# A nanobody against a DUF3297 family protein from Massilia

Target sequence: MNDTTKPTLPDRLSIDPKSPHHVREVFQHDVGIRFNDTDRHDVEEYCISEGWIKVAAGKVLDRKGKPMLIKLKGKVEAFYR

Starting nanobody, numbered sequentially along the chain: EVQLVESGGGQVETGGSLRLSCQASGSVDSIRRMAWFRQRPGKEREFVATIYTLIGFTTYGSSVKGRFTISRDNAKSTVYLQMNSLKPEDTAVYYCYAATVDGGSWGQGTQVTVSS

Predicted structure:
């Protein structure tokens, strides 16, 4: 039996609508991320299986108007708040 | 630290509109996401809308999609919630939320009451 009122959070997810890892239905809910067991509020993209998150490196945008991201390696858990 | 001040709440008839505002102050450069939540009587606080400040992505809870619009001014210190086609079930305390690199901050809430 599969309860589908909230879709299963994917292994990899990006807030960028242009990303192939953007899943629109998931964002009808408030997605939470824990990184190394600490709640993070600044995650732009995650991958659970590869064990990383991407966060903005300050406020700087690249020439395409996208934030400059840095990758942090560690344990990733995704959940709905 | 970020401080949030909501305004624009009040009483309105079914089918009416309200515009909520949330002004952020303090360490506003650290804000990555601003959002609205609400707590209806006897219910848990629930997600309403969010805006990611760097890329401008917005999204909505299913119960408000198509009726509510979140937006942010050019100064990046104030977020708005335009609420249209209001229903009695939209009656709640509405909370502004700001997610920063260091955690989250909540406003004190503003009451919205939608009469039949």
């Amino acid at each position: 039996m599969n309860d589908t009122t909230k879709p299963t959070l994917p292994d990899r997810l990006s807030i960028d609508p242009k990303s192939p890892h953007h899943v629109r239905e998931v964002f009808q809910h408030d997605v939470g991320i824990r990184f190394n067991d600490t709640d993070r509020h600044d995650v732009e993209e995650y991958c659970i299986s590869e064990g990383w998150i991407k966060v903005a490196a300050g406020k700087v945008l690249d020439r395409k108007g996208k934030p400059m991201l840095i990758k942090l390696k560690g344990k990733v858990e995704a959940f709905y708040r | 630290e970020v401080q949030l001040v909501e305004s624009g709440g009040g009483q309105v008839e079914t089918g009416g509109s309200l515009r909520l505002s949330c002004q952020a102050s303090g360490s506003v450069d650290s804000i990555r996401r601003m959002a609205w939540f609400r707590q209806r009587p006897g219910k848990e606080r629930e997600f309403v809308a969010t805006i990611y400040t760097l890329i401008g992505f917005t999204t909505y809870g299913s119960s408000v999609k198509g009726r509510f619009t979140i937006s942010r001014d050019n100064a990046k210190s104030t977020v708005y919630l335009q609420m249209n086609s209001l229903k009695p079930e939209d009656t709640a305390v509405y909370y502004c939320y700001a997610a920063t690199v260091d955690g989250g901050s909540w406003g004190q809430g503003t009451q919205v009451t939608v009469s039949s």

All structures and binding outcomes here were predicted by computation, and none was measured in an assay.

## CDR2 and CDR3

Design 1, Y52S/F57L, scored below the starting nanobody, which remained the working design. In CDR2, Tyr52 had rested against target Ile15, and Phe57 against target Pro17, His22 and Phe27. The variant could not be placed confidently, perhaps because two smaller side chains covered less of this largely nonpolar patch.

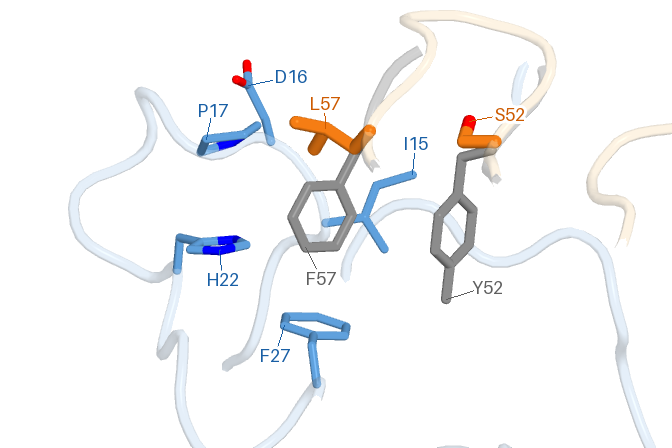
Y52S/F57L overlaid on the earlier pose near target Ile15, Pro17 and Phe27, with old side chains gray, new ones orange and target residues blue. The close-ups each come from a single predicted structure, whose polar contacts are dashed; some don't hold up in repeat predictions, and the text doesn't count them.

Design 2 introduced L54Y/A99N, and predicted binding was reduced. The binder's Leu54 had touched target Pro67, and Ala99 in CDR3 had touched target His41. Both replacements were larger and more polar, but without a reliable pose neither could be singled out.

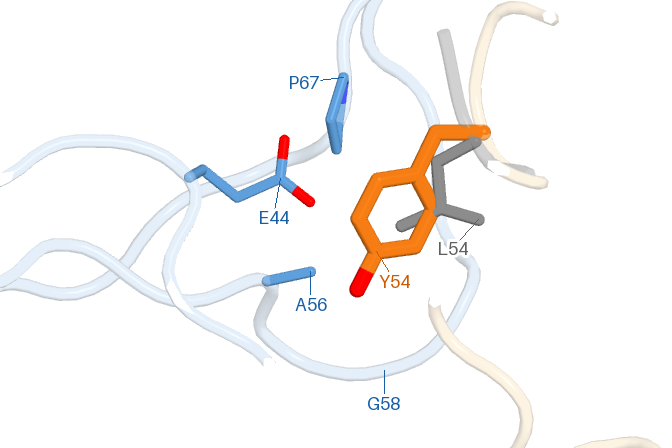
L54Y superimposed on the earlier pose near target Ala56 and Pro67.

With L54N/I55F, design 3 scored below the working design. Binder residues Leu54 and Ile55 had shared target Pro67, with Ile55 also reaching target Ile15. An amide and a rigid ring may have suited these surfaces less well, although the new arrangement was uncertain.

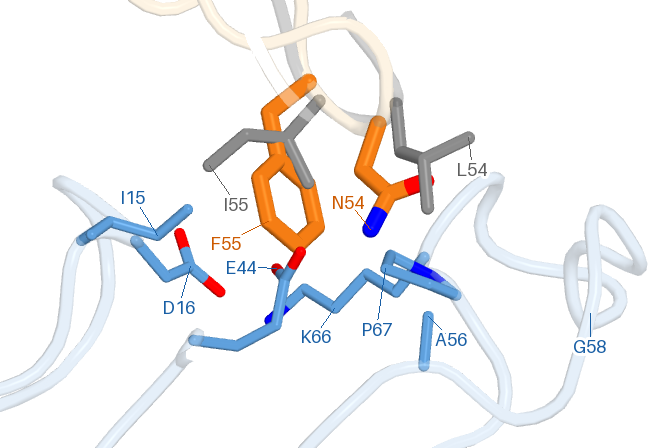
L54N/I55F overlaid on the earlier pose near target Ile15 and Pro67.

Design 4, F57Y/T100W, scored above the starting nanobody and became the working design. Where Phe57 had met target Pro17, His22 and Phe27, Tyr57 lay against target Ile15, Asp16 and Pro17 and hydrogen-bonded to Asp16 and Lys66. Trp100, like the threonine before it, only grazed target His41.

Elsewhere, the binder's Arg33 gained a hydrogen bond to target His41, Leu54 reached target Leu61, and Val101 reached target Arg40. Binder Asp29 and Ile55 lost packing against target Lys59 and Ile15 respectively, and Thr59 lost its hydrogen bond to the target's Phe27 backbone. Tyrosine's hydroxyl, which adds hydrogen bonding to an aromatic ring, was a plausible source of the gain, but neither mutation was tested alone.

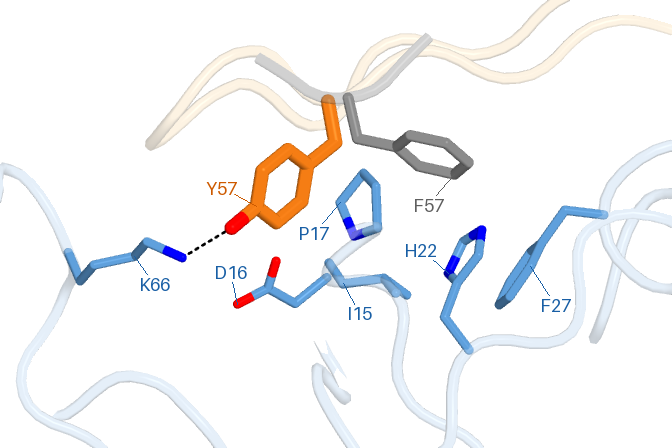
F57Y beside target Ile15, Asp16, Pro17 and Lys66.

Design 5 carried L54D/Y57I and scored far below the new working design. Leu54 had lain against target Lys59, Leu61 and Pro67, a mostly nonpolar setting where a carboxylate would probably be costly. Isoleucine also lacked the ring and hydroxyl of Tyr57. No dependable pose emerged to confirm either explanation.

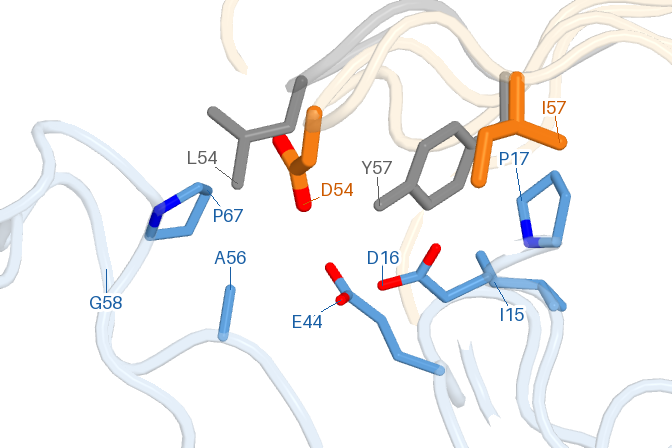
L54D/Y57I near target Asp16, Pro17 and Pro67.

## CDR1 and CDR2

In design 6, R32Q/L54Q, predicted binding was sharply reduced. Arg32 in CDR1 had lain against target Asp42, so glutamine removed a positive charge beside an acid, while the second glutamine made Leu54's position polar. Either might explain why the binder's placement became uncertain.

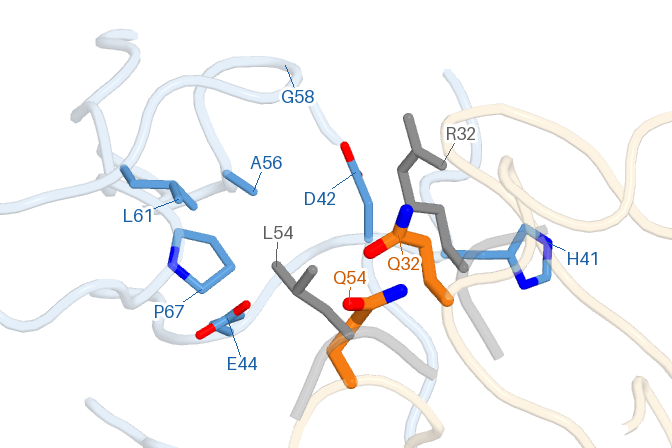
R32Q/L54Q near target Asp42, Leu61 and Pro67.

Design 7, Y52H/L54V, scored far below the working design. Histidine offered a smaller, more polar ring than Tyr52 had presented to target Ile15. Valine stayed nonpolar but may have been too short for Leu54's contacts with target Leu61 and Pro67. The new contacts could not be established.

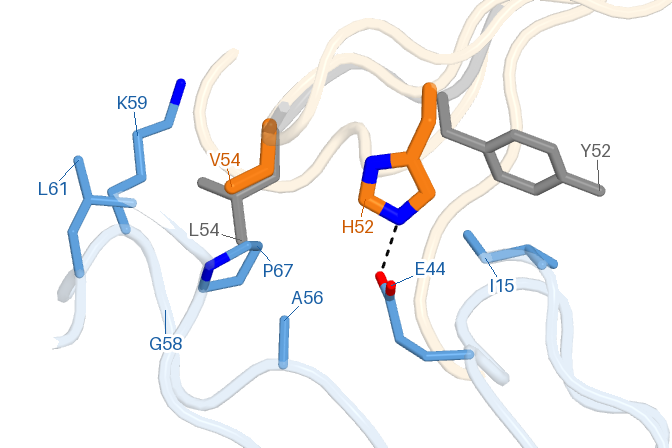
Y52H/L54V near target Ile15, Leu61 and Pro67.

R32G/I55D, in design 8, greatly reduced predicted binding. Glycine removed the side chain that had met target Asp42, and aspartate put a charge where Ile55 had touched target Pro67. Both changes plausibly cost packing, though the model settled on no trustworthy pose.

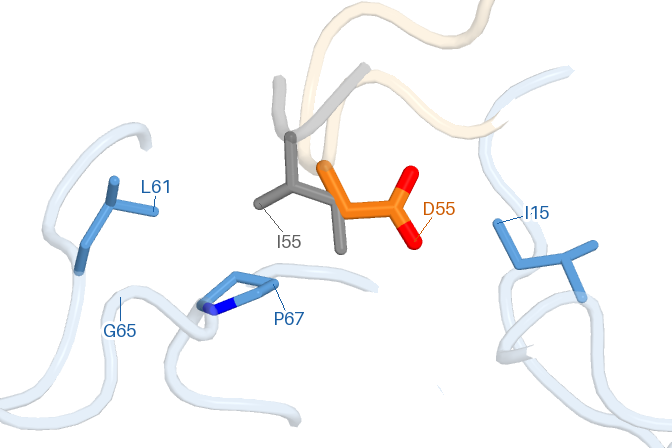
I55D superimposed on the earlier pose near target Leu61 and Pro67.

Design 9 combined R33Q/Y57F and scored far below the working design. Arg33 had formed a salt bridge with target Asp30 and a hydrogen bond with target His41, despite lying near the like charge of target Arg81. Glutamine could not keep the salt bridge, nor phenylalanine the hydroxyl bonds of Tyr57. Since Phe57 had been compatible with the starting complex, the loss of a credible pose cast suspicion on R33Q, without isolating it.

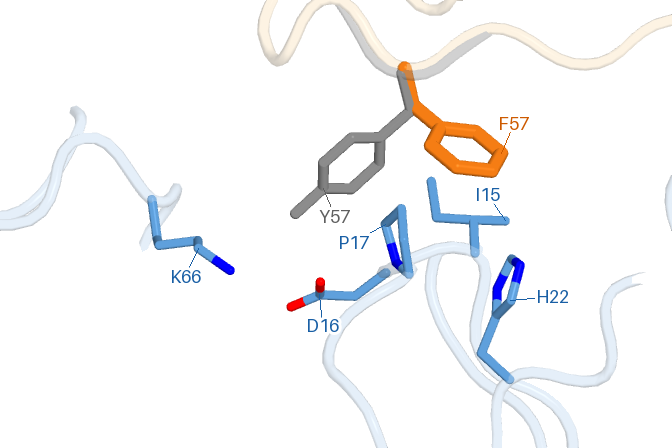
Y57F overlaid on the earlier pose near target Asp16, Pro17 and Lys66.

## Contacts across the three loops

For design 10, I55L/Y97N, predicted binding was heavily reduced. Ile55 had contacted target Pro67, and Tyr97 in CDR3 had leaned on target His41. Shrinking that ring to an amide was the more drastic change, but the unresolved pose left the cause open.

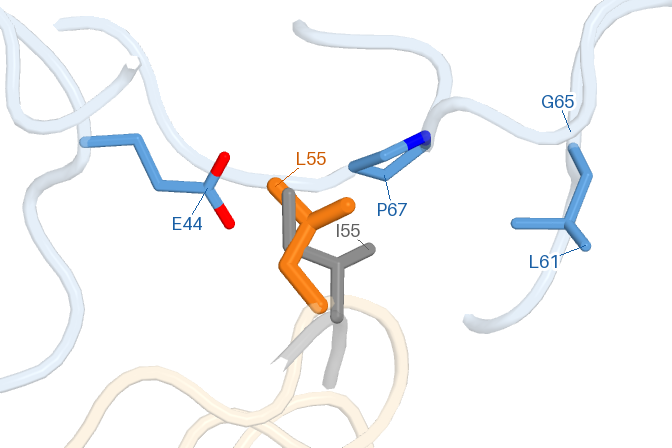
I55L near target Leu61 and Pro67.

Design 11, L54P/T59I, scored far below the working design and gave no convincing complex. Proline replaced the leucine that had met target Lys59, Leu61 and Pro67, and may have distorted CDR2. Isoleucine added bulk and removed a hydroxyl where the binder's Thr59 had touched target Phe27.

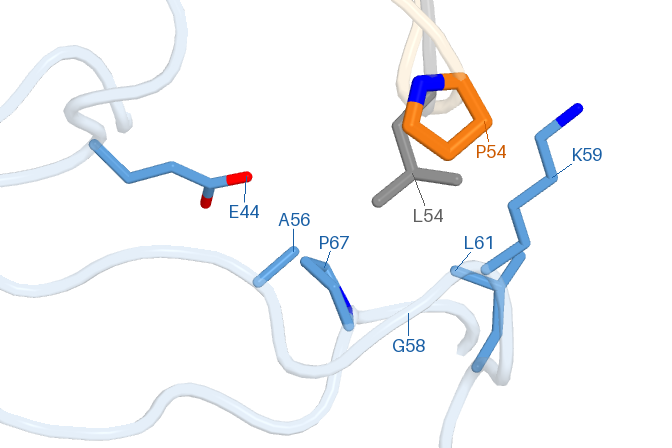
L54P laid onto the earlier pose near target Lys59, Leu61 and Pro67.

Y57W/V101Y left design 12 scoring far below the working design. Tryptophan lacked the hydroxyl with which Tyr57 could bond to target Asp16 and Lys66. Val101 had fitted against target Arg40 and Asp42, with a backbone hydrogen bond to His41. The larger rings may have crowded these sites, but their positions were not reliably predicted.

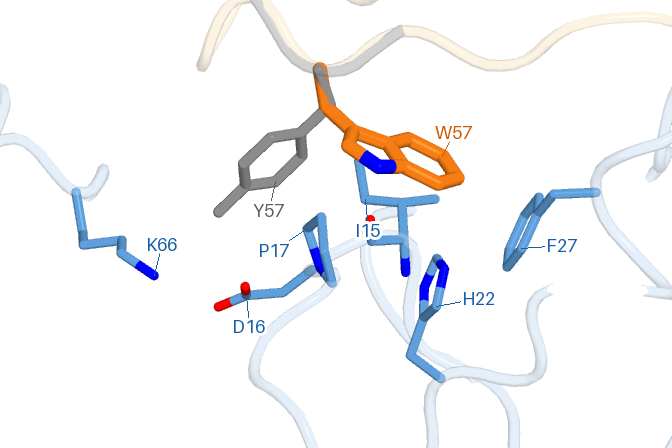
Y57W overlaid on the earlier pose near target Asp16, Pro17 and Lys66.

Design 13 made the mutations R32N/D102N, and predicted binding was much reduced. The binder's Asp102 had only brushed target Thr38, Asp39 and His41. Losing Arg32's reach and charge beside target Asp42 therefore seemed the likelier cause, though no firm pose supported this.

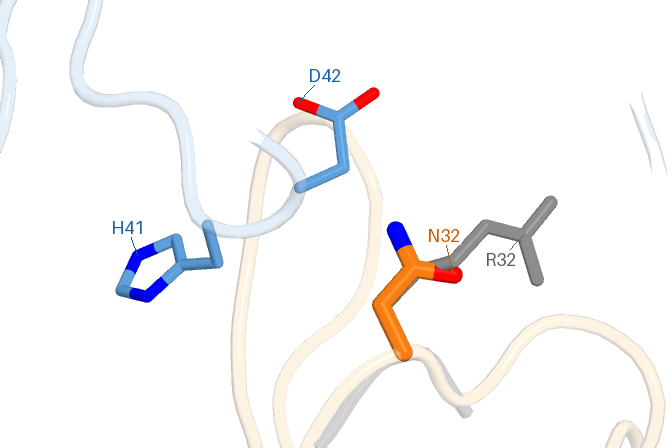
R32N near target His41 and Asp42.

Design 14, Y57P/D102K, scored far below the working design, with its placement in doubt. Proline could supply neither Tyr57's broad contact with target Ile15, Asp16 and Pro17 nor its hydrogen bonds. The sparse earlier contacts of binder residue 102 said little about the charge reversal there.

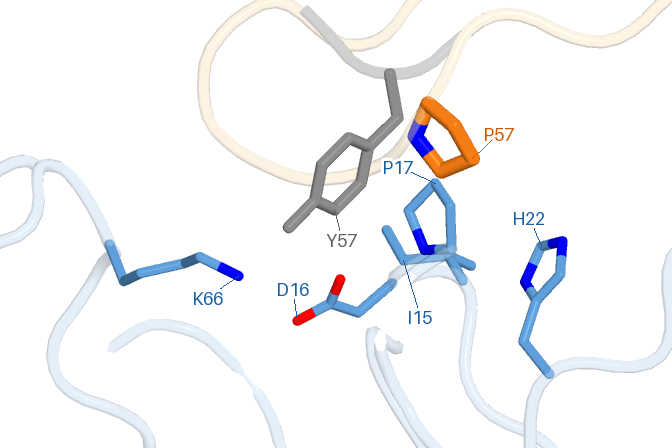
Y57P superimposed on the earlier pose near target Ile15, Asp16 and Pro17.

With D29A/Y52H in design 15, predicted binding was steeply reduced. The binder's Asp29 had held target Lys59 through a salt bridge and a backbone hydrogen bond, and alanine could not pair with that charge. Histidine again replaced Tyr52 beside target Ile15. The pose was uncertain, and either change could have contributed.

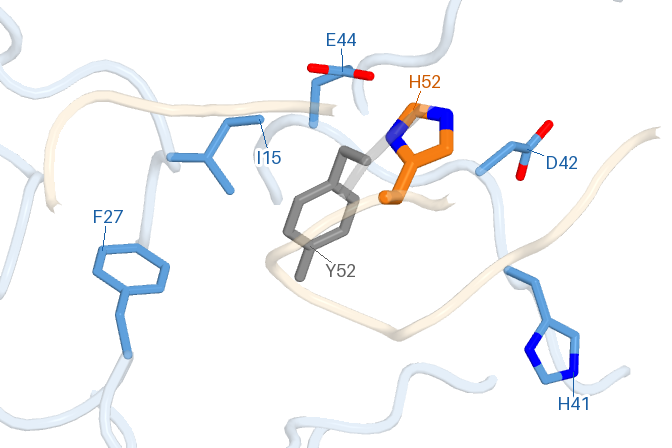
Y52H near target Ile15 and Phe27.

## CDR3 beside target His41

Design 16, A99Y/W100H, scored far below the working design. Ala99 had sat against target His41, which Trp100 had scarcely touched. No pose was well supported, but a tyrosine may have needed more room than the alanine's site offered.

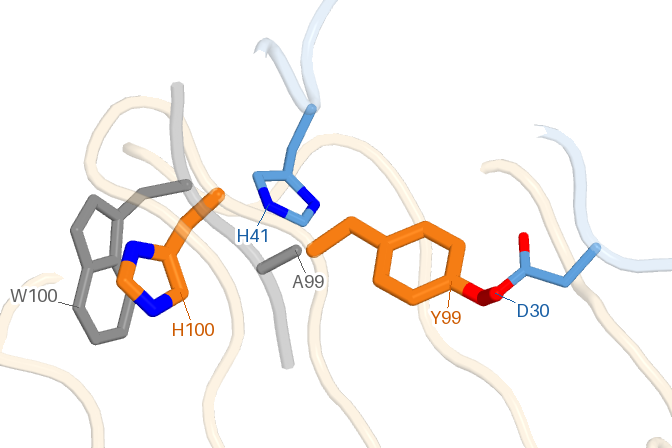
A99Y/W100H near target Asp30 and His41.

Design 17, A99G/W100G, scored far above the working design and replaced it. Gly99 kept only a faint contact with target His41, while Gly100 formed a backbone-to-backbone hydrogen bond with it that Trp100 had not made. Glycine's small size and flexibility probably let the main chain approach, consistent with the lower scores of both designs that enlarged residue 99. The two glycines were not tested separately.

The binder's Asp29 regained packing against target Lys59, Tyr52 added target Phe27, and Ile55 returned to target Ile15 while leaving Pro67. Arg33 lost its hydrogen bond to target His41, and Leu54 its contact with target Leu61.

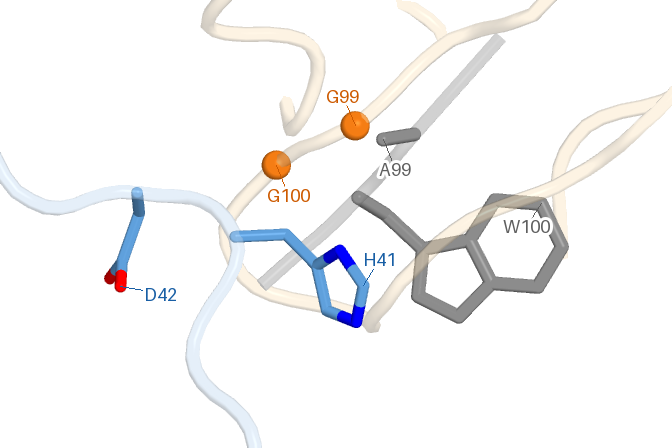
A99G/W100G beside target His41 and Asp42.

## The interface as a whole

Design 17 was the best overall, differing from the start by F57Y/A99G/T100G. It scored far above the starting nanobody, with a moderately confident predicted interface.

Final sequence: EVQLVESGGGQVETGGSLRLSCQASGSVDSIRRMAWFRQRPGKEREFVATIYTLIGYTTYGSSVKGRFTISRDNAKSTVYLQMNSLKPEDTAVYYCYAGGVDGGSWGQGTQVTVSS

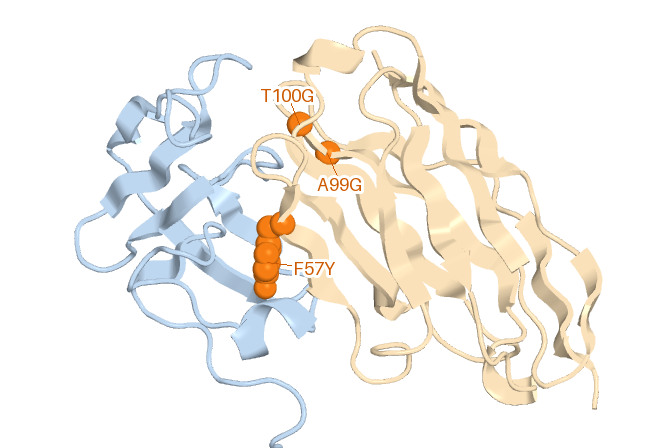
The final complex, with the target pale blue, the binder pale orange and side chains that differ from the start as orange spheres.

The predictions favored a CDR2 of aromatic and aliphatic side chains. In the final model, binder Tyr52 covered target Ile15 and Phe27, Leu54 met target Lys59 and Pro67, and Ile55 met target Ile15 and Asp16. Tyr57 lay against target Pro17, His22 and Phe27, now hydrogen-bonding to His22, and Thr59 again bonded to the target's Phe27 backbone.

Complementary charges were also favored, with binder Asp29 at target Lys59, Arg32 at target Asp42 and Arg33 at target Asp30. Framework residues Phe37 and Phe47, never varied, together covered target Gln28 to Asp30. At target His41, the predictions favored hydrogen bonds from Tyr97 and the CDR3 backbone, with glycines at 99 and 100.

Because mutations always came in pairs, the warnings for single positions remained inferences. The predictions argued against smaller residues at binder positions 52, 57 and 97, polar residues or proline at 54, a charge at 55, neutralizing 29, 32 or 33, and bulk at 99.